Researcher: The surface this binder covers is mostly a helical stretch of the target, with exposed nonpolar side chains bordered by polar groups and loops. The target is a YCII-related domain-containing protein from the Terrabacteria group, and the binder is a 94-residue minibinder.

Target sequence: MADAGLFVGFGDPVRGRESQALELFNETIRYYSRLQEEGEIESFEPVFLEPHGGDLGGFILIRGDAEKLSALRVSEEFTQFTIKASLCVDKFGVVAADMNERLQSQMAFYTEQIGAIG

Starting binder: SITASAPVKKGLRGFEAAVKGQDPGDPIIQAIATLYKELVDALDKGDDKKVAKTLVKIYQRVTDAGSADLDRALNDLLLSFSSEDFDIFLELLN

Computed backbone of the complex, before any changes:
Amino acid sequence: MADAGLFVGFGDPVRGRESQALELFNETIRYYSRLQEEGEIESFEPVFLEPHGGDLGGFILIRGDAEKLSALRVSEEFTQFTIKASLCVDKFGVVAADMNERLQSQMAFYTEQIGAIG
Amino acid sequence: SITASAPVKKGLRGFEAAVKGQDPGDPIIQAIATLYKELVDALDKGDDKKVAKTLVKIYQRVTDAGSADLDRALNDLLLSFSSEDFDIFLELLN
């Protein structure tokens, strides 16, 4: 069960680059599918958000092993996809995420810190 | 070829300022500063392959640095490139 993730968030396509952003999204889905088949990630879930007045238009949540995801983030192929995304969508970012056991460990640590302070 | 237009020059200044705001003793920051100089030189020479390759290296080092300020400045720089430059980047980053 994966305890780490990469949150791949993005806003709207840059005006005039809408079809390239769509093409890139499809290429990205194929790439992440290959990573899953190869065992580099456990799963990924693409999500488009309905309009809500905020900056976030959608995201892809990647789940996997923390060390493998750390290595993935700086790999050449992943970086090439990241740069392409940064060229054609607003507010693009990749952020490490903690879930399951790692989330539970952070909650336990936080609870301990509150208790020690009083 | 990819050139340092006025919007790109503004993006370059923003990124340089963000780098200067980091710890100058950090080897990762030092590497980014060196790569920045390489990027500017490649832009001046119109060496599109070197621009793309250097941007990949910069992105990798910025990811390693983990600085929100550097992330934002790099994204702003990338968005400053024209549609014509974007098409060239797509071919080179294949």

Modeller: The structures and binding effects are all computed predictions, with no experimental measurements behind them. The binder meets this surface mainly through its third, fourth and fifth helices. Each candidate edits the baseline, meaning the best binder so far, and is compared with it.

Researcher: Is the binder worse with Val56 to Leu and Thr63 to Ser together?

Modeller: Yes, it is predicted to bind worse. In the baseline, these third-helix residues rest against the target, Val56 on its Ile83 and Thr63 on its Arg73 and Val74. The candidate cannot be placed reliably, so its contacts are unknown, and neither edit can be blamed alone.

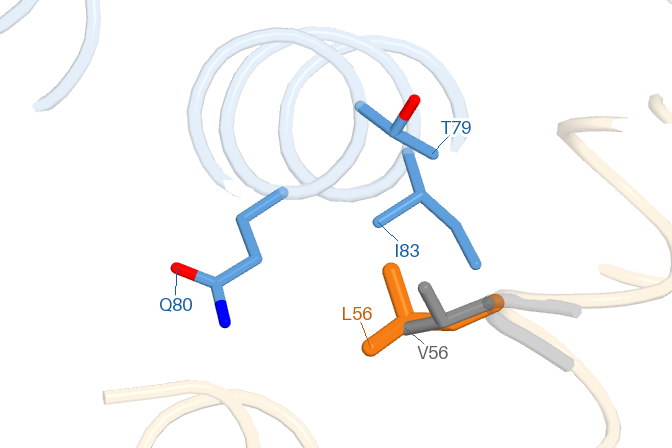
Val56 to Leu, with the old side chain gray, the new one orange, and target Thr79, Gln80 and Ile83 blue. Only one of the repeated predictions is pictured each time, with dashes for its possible hydrogen bonds; the text follows the consensus of the predictions, so the two can differ.

Researcher: How does Leu79 to Asn affect the bound state?

Modeller: It is predicted to destabilise it. Leu79, on the fourth helix, only grazes a target patch that includes Val14, Leu87 and Val89. A polar amide may suit those largely nonpolar surroundings poorly, though there is no dependable model of the new complex to show it.

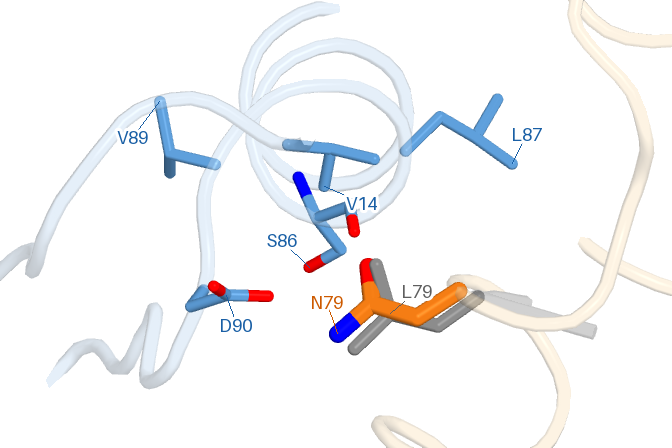
Leu79 to Asn, near target Val14, Ser86, Leu87, Val89 and Asp90.

Researcher: Is Phe86 to Val worth synthesising for tighter binding?

Modeller: Likely yes: predicted binding is far better, and this becomes the baseline. On the fifth helix, Phe86 lies against target Arg17, Gln20, Leu87 and Cys88. Valine keeps only Arg17 and Leu87, but binder Val56 now reaches target Thr79, and binder Leu90 reaches target Cys88. Removing the bulky ring may let the surrounding helices settle more snugly.

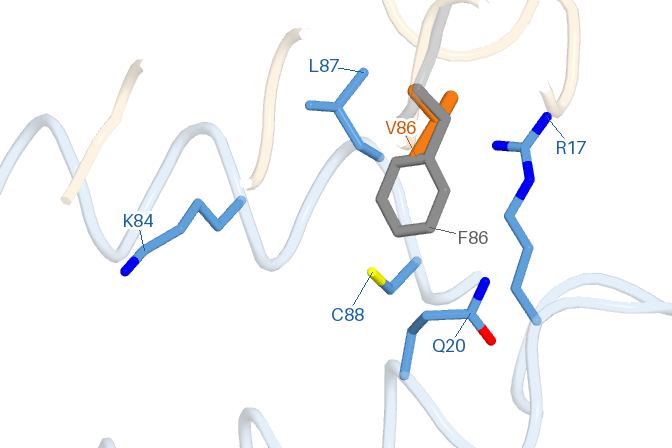
Phe86 to Val, among target Arg17, Gln20, Leu87 and Cys88.

Researcher: My budget only covers improvements. Does Asn75 to Val qualify?

Modeller: It doesn't; predicted binding is flat, so Asn75 stays. From the fourth helix, it hydrogen-bonds to target Ser86 and the backbone of target Phe92, whereas valine merely brushes them. A new hydrogen bond between binder Asp87 and target Gln20 may compensate, or the original bonds may add little.

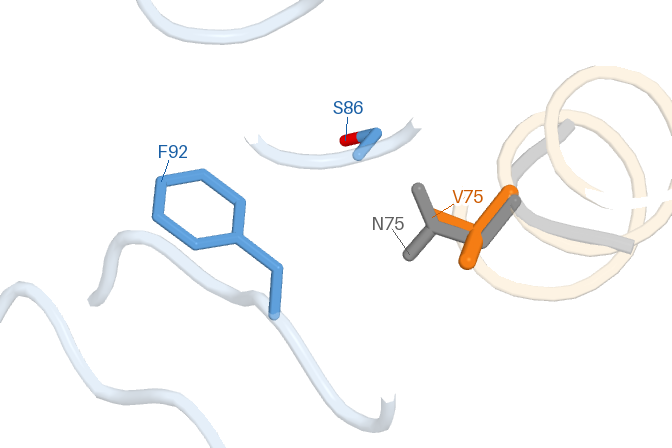
Asn75 to Val, beside target Ser86 and Phe92.

Researcher: Is Val86 to Ser deleterious?

Modeller: Yes, in the prediction it is. Serine hydrogen-bonds to target Arg17 but gives up valine's packing against that residue and target Leu87. Nearby contacts shift too, with binder Leu90 trading target Gln20 for Leu87. A small hydroxyl seems a poor replacement for nonpolar contact here.

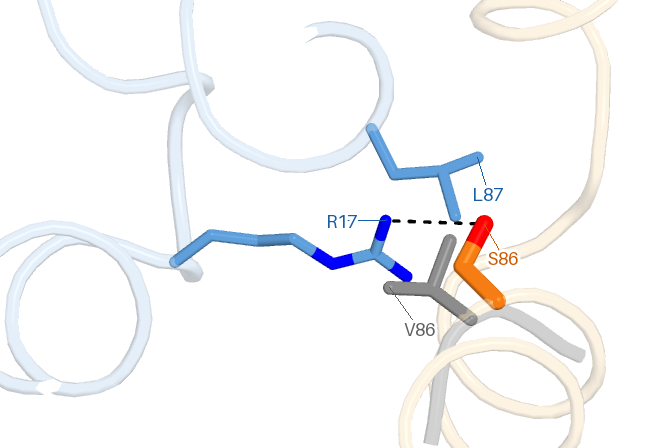
Val86 to Ser, beside target Arg17 and Leu87.

Researcher: Can you tell me whether Val86 to Trp damages the interface?

Modeller: Yes, binding is expected to suffer badly. Tryptophan adds target Gln20, Lys84 and Cys88 to valine's partners, yet binder Val56 loses target Thr79, and binder Leu90 loses target Gln20 and Cys88. Like phenylalanine, it probably props the interface apart, gaining contact at the expense of other residues.

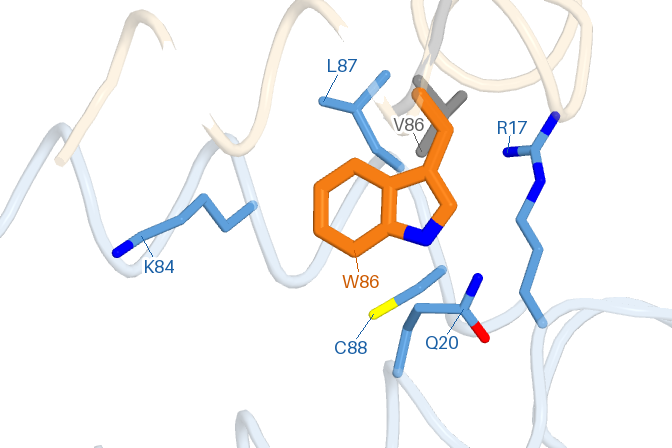
Val86 to Trp, among target Arg17, Gln20, Lys84, Leu87 and Cys88.

Researcher: Does Asn75 to Gln make a worse binder than the baseline?

Modeller: Yes, modelled binding is weaker. Glutamine keeps the hydrogen bond to target Ser86 and loses the one to the Phe92 backbone. Valine loses that bond without penalty, so the cost may instead come from fitting in a longer, more flexible side chain.

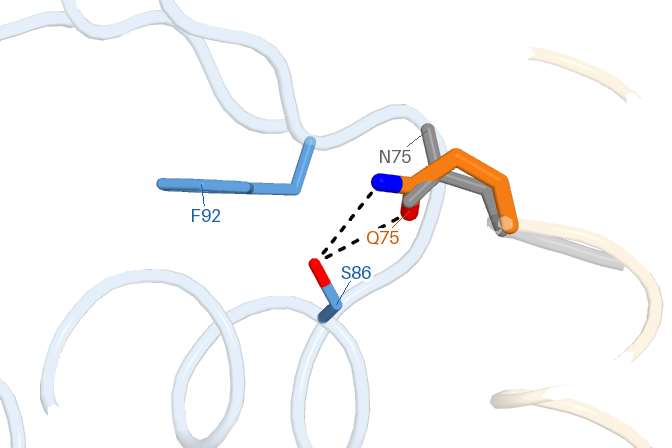
Asn75 to Gln, beside target Ser86 and Phe92.

Researcher: How would you characterise the impact of Leu93 to Ala?

Modeller: The modelled complex is greatly destabilised. Leu93, on the fifth helix, covers target Ile83 and Lys84, while alanine reaches only Lys84. Binder Asn75 also loses its hydrogen bond to target Ser86. Leucine's length is probably needed to shield the hydrophobic side chain of target Ile83 from water.

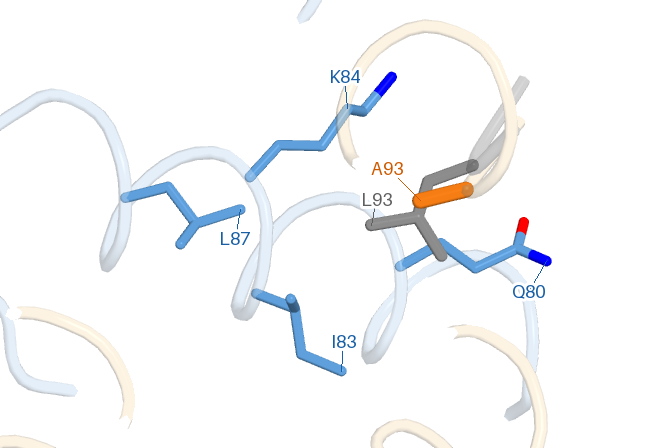
Leu93 to Ala, near target Gln80, Ile83, Lys84 and Leu87.

Researcher: Would Tyr59 to Gln be worth making if I want tighter binding?

Modeller: Likely yes; it is predicted to bind far better and becomes the baseline. From the third helix, tyrosine and glutamine both lie against target Thr79, Thr82 and Ile83, so the contacts don't explain the gain. A slimmer polar side chain might sit more comfortably beside the threonines than a rigid ring does.

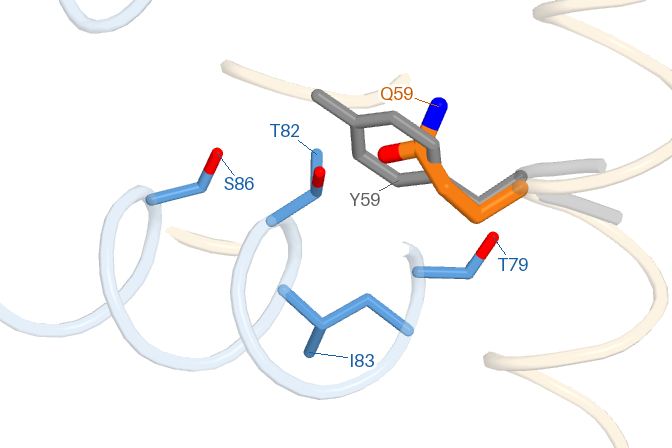
Tyr59 to Gln, near target Thr79, Thr82, Ile83 and Ser86.

Researcher: Does Ser83 to Asp, combined with Phe89 to Leu, earn a place in my budget?

Modeller: It does; computed binding goes up, and both fifth-helix edits join the baseline. Binder Ser83 hardly meets target Arg17, whereas the negatively charged aspartate forms a salt bridge with it. Leucine rests on target Leu87 as phenylalanine does, and binder Asn75 loses its bond to target Ser86. Charge pairing is a plausible contributor, but the edits come together, so neither gets sole credit.

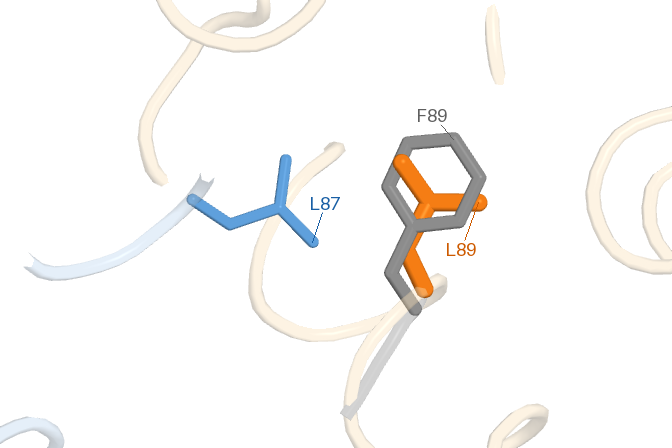
Phe89 to Leu, beside target Leu87.

Researcher: Is Glu16 to Arg harmful to binding?

Modeller: No, it is predicted to be neutral, and the baseline stands. This first-helix position makes no lasting contact with the target as either residue, which probably explains why reversing its charge matters so little.

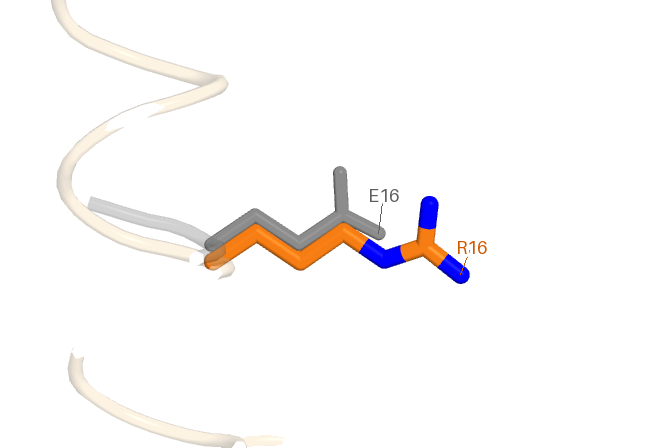
Glu16 to Arg, with no target residue close enough to draw.

Researcher: Does Glu91 to Asp damage the interface?

Modeller: No, binding is expected to hold, though the edit is not kept. Position 91 is on the fifth helix, but neither acid engages the target steadily. Shortening the side chain preserves its charge and apparently removes nothing the interface uses.

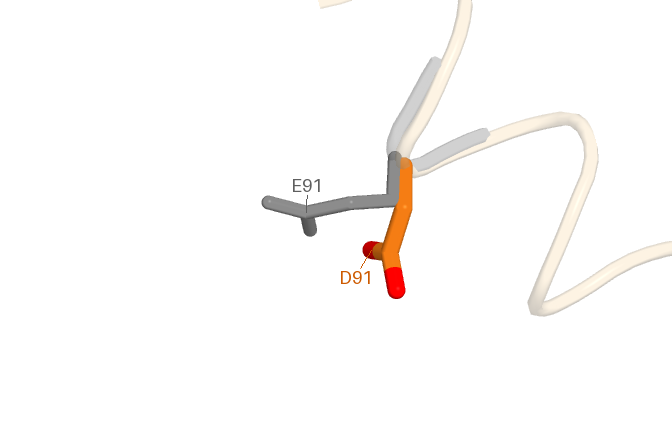
Glu91 to Asp, with no target residue within drawing range.

Researcher: Is the binder any worse after Leu90 to Phe?

Modeller: No, predicted binding is about the same, so leucine stays. It already meets target Gln20, Lys84 and Cys88 from the fifth helix, and the ring adds Leu87. Hydrogen bonds also form from binder Asn75 to target Ser86, and from the backbone of binder Leu93 to target Lys84. The extra contacts bring no evident benefit.

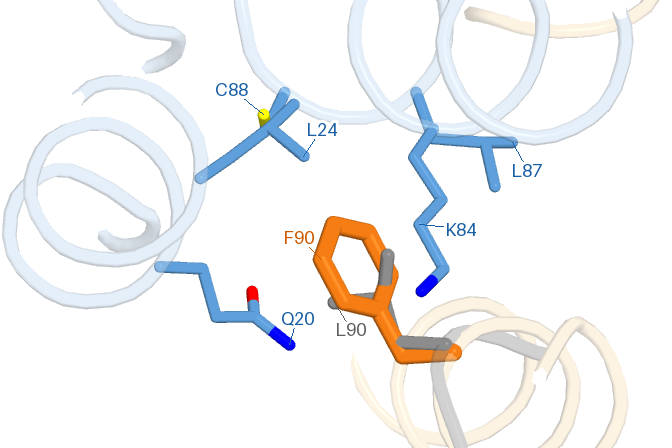
Leu90 to Phe, among target Gln20, Leu24, Lys84, Leu87 and Cys88.

Researcher: What does Ser82 to Phe do to the bound state?

Modeller: Its computed stability is essentially unaltered, and serine stays. In the loop before the binder's fifth helix, either residue just skims target Arg17. The added ring seems to find no surface to bury itself against.

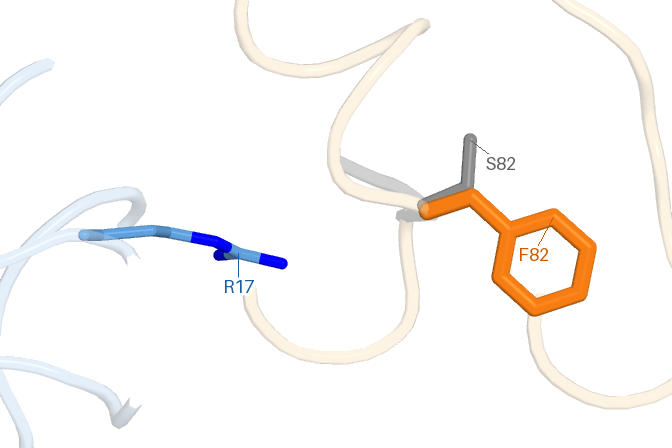
Ser82 to Phe, near target Arg17.

Researcher: Is a candidate with Asp64 to Gln and Asp83 to Asn worth synthesising?

Modeller: Probably not; predicted binding looks unchanged, and neither edit is kept. On the third helix, glutamine turns a glancing touch of target Val74 into packing. Asparagine replaces the salt bridge to target Arg17 with a hydrogen bond and packing, while binder Leu78 loses target Ile83. Gains and losses may cancel, or a neutral partner may serve Arg17 equally well.

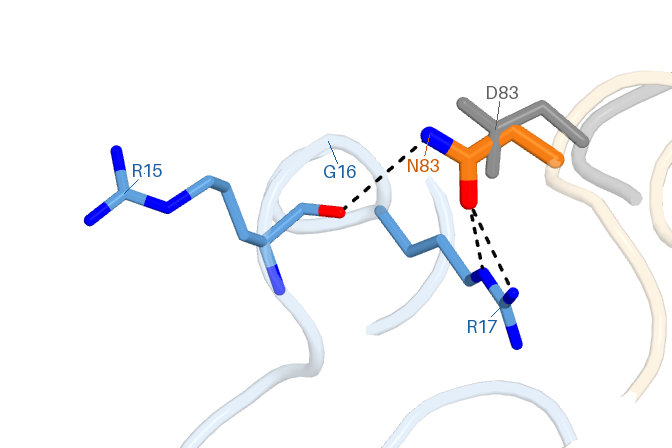
Asp83 to Asn, near target Arg15, Gly16 and Arg17.

Researcher: If I can fund only stronger binders, does Asp87 to Asn make the cut?

Modeller: It doesn't; modelled binding is level with the baseline. This fifth-helix aspartate scarcely reaches target Gln20, while asparagine hydrogen-bonds to it. Such a bond may gain little because both amides could otherwise bond with water.

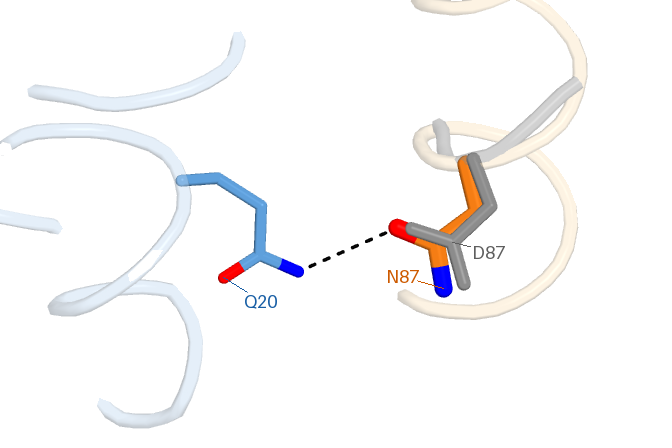
Asp87 to Asn, beside target Gln20.

Researcher: Is Val86 to Asp deleterious to binding?

Modeller: Yes, predicted binding falls. Aspartate still lies against target Arg17 and Leu87 and adds a salt bridge to Arg17, but the backbone of binder Phe81 loses its hydrogen bond to that arginine. The new charge may draw the arginine out of position, and it is probably costly to bury beside a leucine.

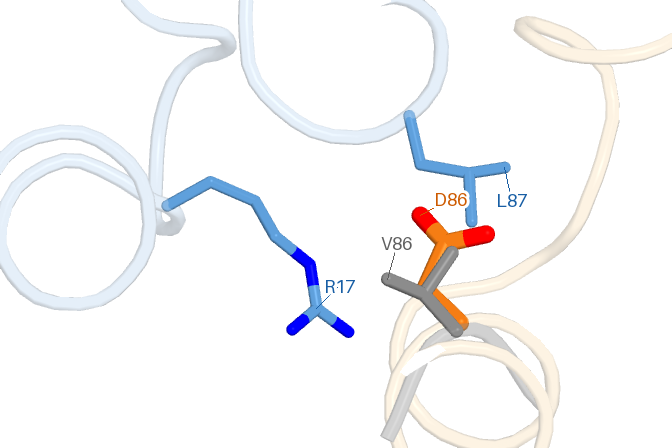
Val86 to Asp, beside target Arg17 and Leu87.

Researcher: Would Leu55 to Arg together with Leu93 to Val hurt the interface?

Modeller: Yes, binding is predicted to suffer severely. In the baseline, third-helix Leu55 lightly touches target Ile83, and binder Leu93 covers target Ile83 and Lys84. No trustworthy bound arrangement emerges for the candidate. Shortening position 93 echoes the alanine result, but a charge near this nonpolar patch could also be responsible.

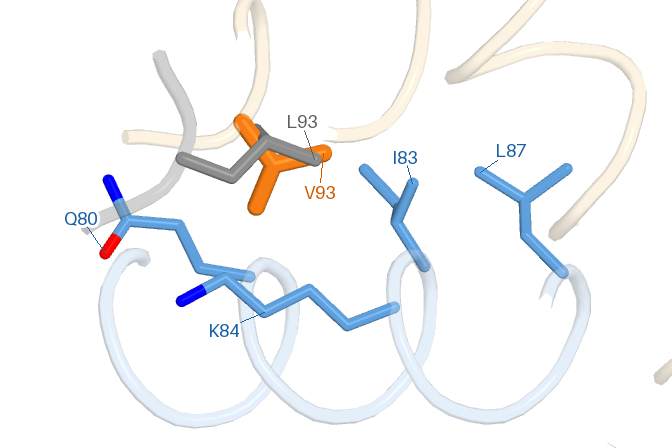
Leu93 to Val, near target Gln80, Ile83, Lys84 and Leu87.

Researcher: Does Leu90 to Ile leave the binder worse than the baseline?

Modeller: No, it is expected to bind about the same, and leucine stays. Isoleucine keeps target Lys84 but lets go of Gln20 and Cys88. Taken with phenylalanine, this suggests the position accepts hydrophobic side chains of several shapes.

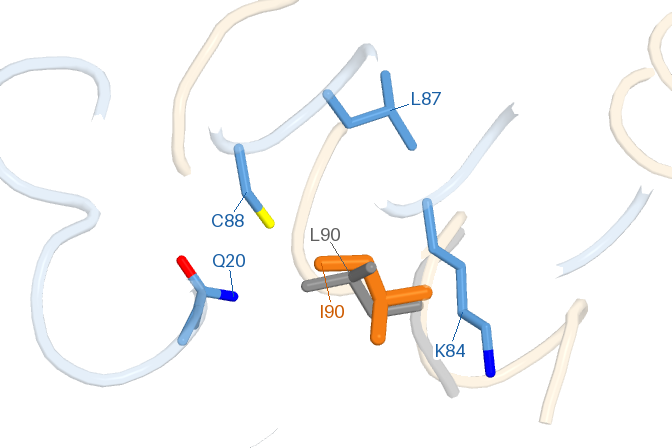
Leu90 to Ile, among target Gln20, Lys84, Leu87 and Cys88.

Researcher: Which design is best overall?

Modeller: The one carrying Tyr59 to Gln, Ser83 to Asp, Phe86 to Val and Phe89 to Leu. It is predicted to bind far better than the start, and its interface is modelled with confidence.

Final binder: SITASAPVKKGLRGFEAAVKGQDPGDPIIQAIATLYKELVDALDKGDDKKVAKTLVKIQQRVTDAGSADLDRALNDLLLSFSDEDVDILLELLN

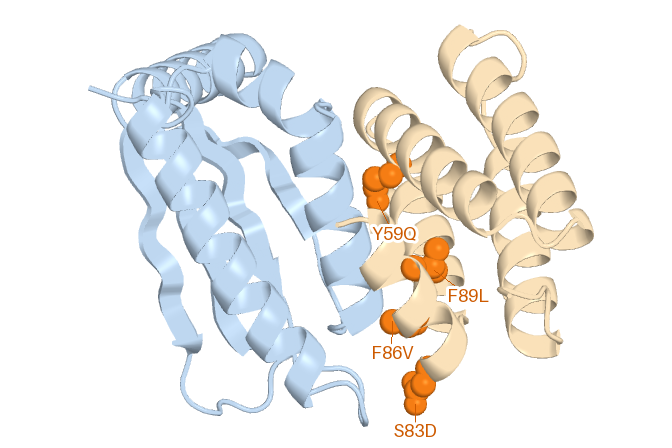
The final complex, with the target pale blue, the binder pale orange and side chains that differ from the start as orange spheres.

Researcher: What does this target want from a binder?

Modeller: The predictions favour nonpolar cover over target Ile83 and Leu87, supplied by binder Val56, Leu78, Val86, Leu89 and Leu93. Position 86 does best compact and hydrophobic, position 93 appears to need leucine's reach, and neighbouring position 90 tolerates varied hydrophobic shapes. Against target Thr79 and Thr82, glutamine is strongly favoured over tyrosine at binder position 59.

Around that core, binder Gln60 and Asn75 hydrogen-bond to the target backbone, although valine can stand in at 75, and binder Thr63 rests on target Arg73 and Val74. Target Arg17 is met by the binder's Phe81 backbone and Asp83, whose charge is not shown to be essential.

The predictions argue against aromatic, polar or charged replacements at binder position 86, shortening Leu93, asparagine at 79 and glutamine at 75. They favour side chains that fit without disturbing their neighbours over those that simply touch more of the target.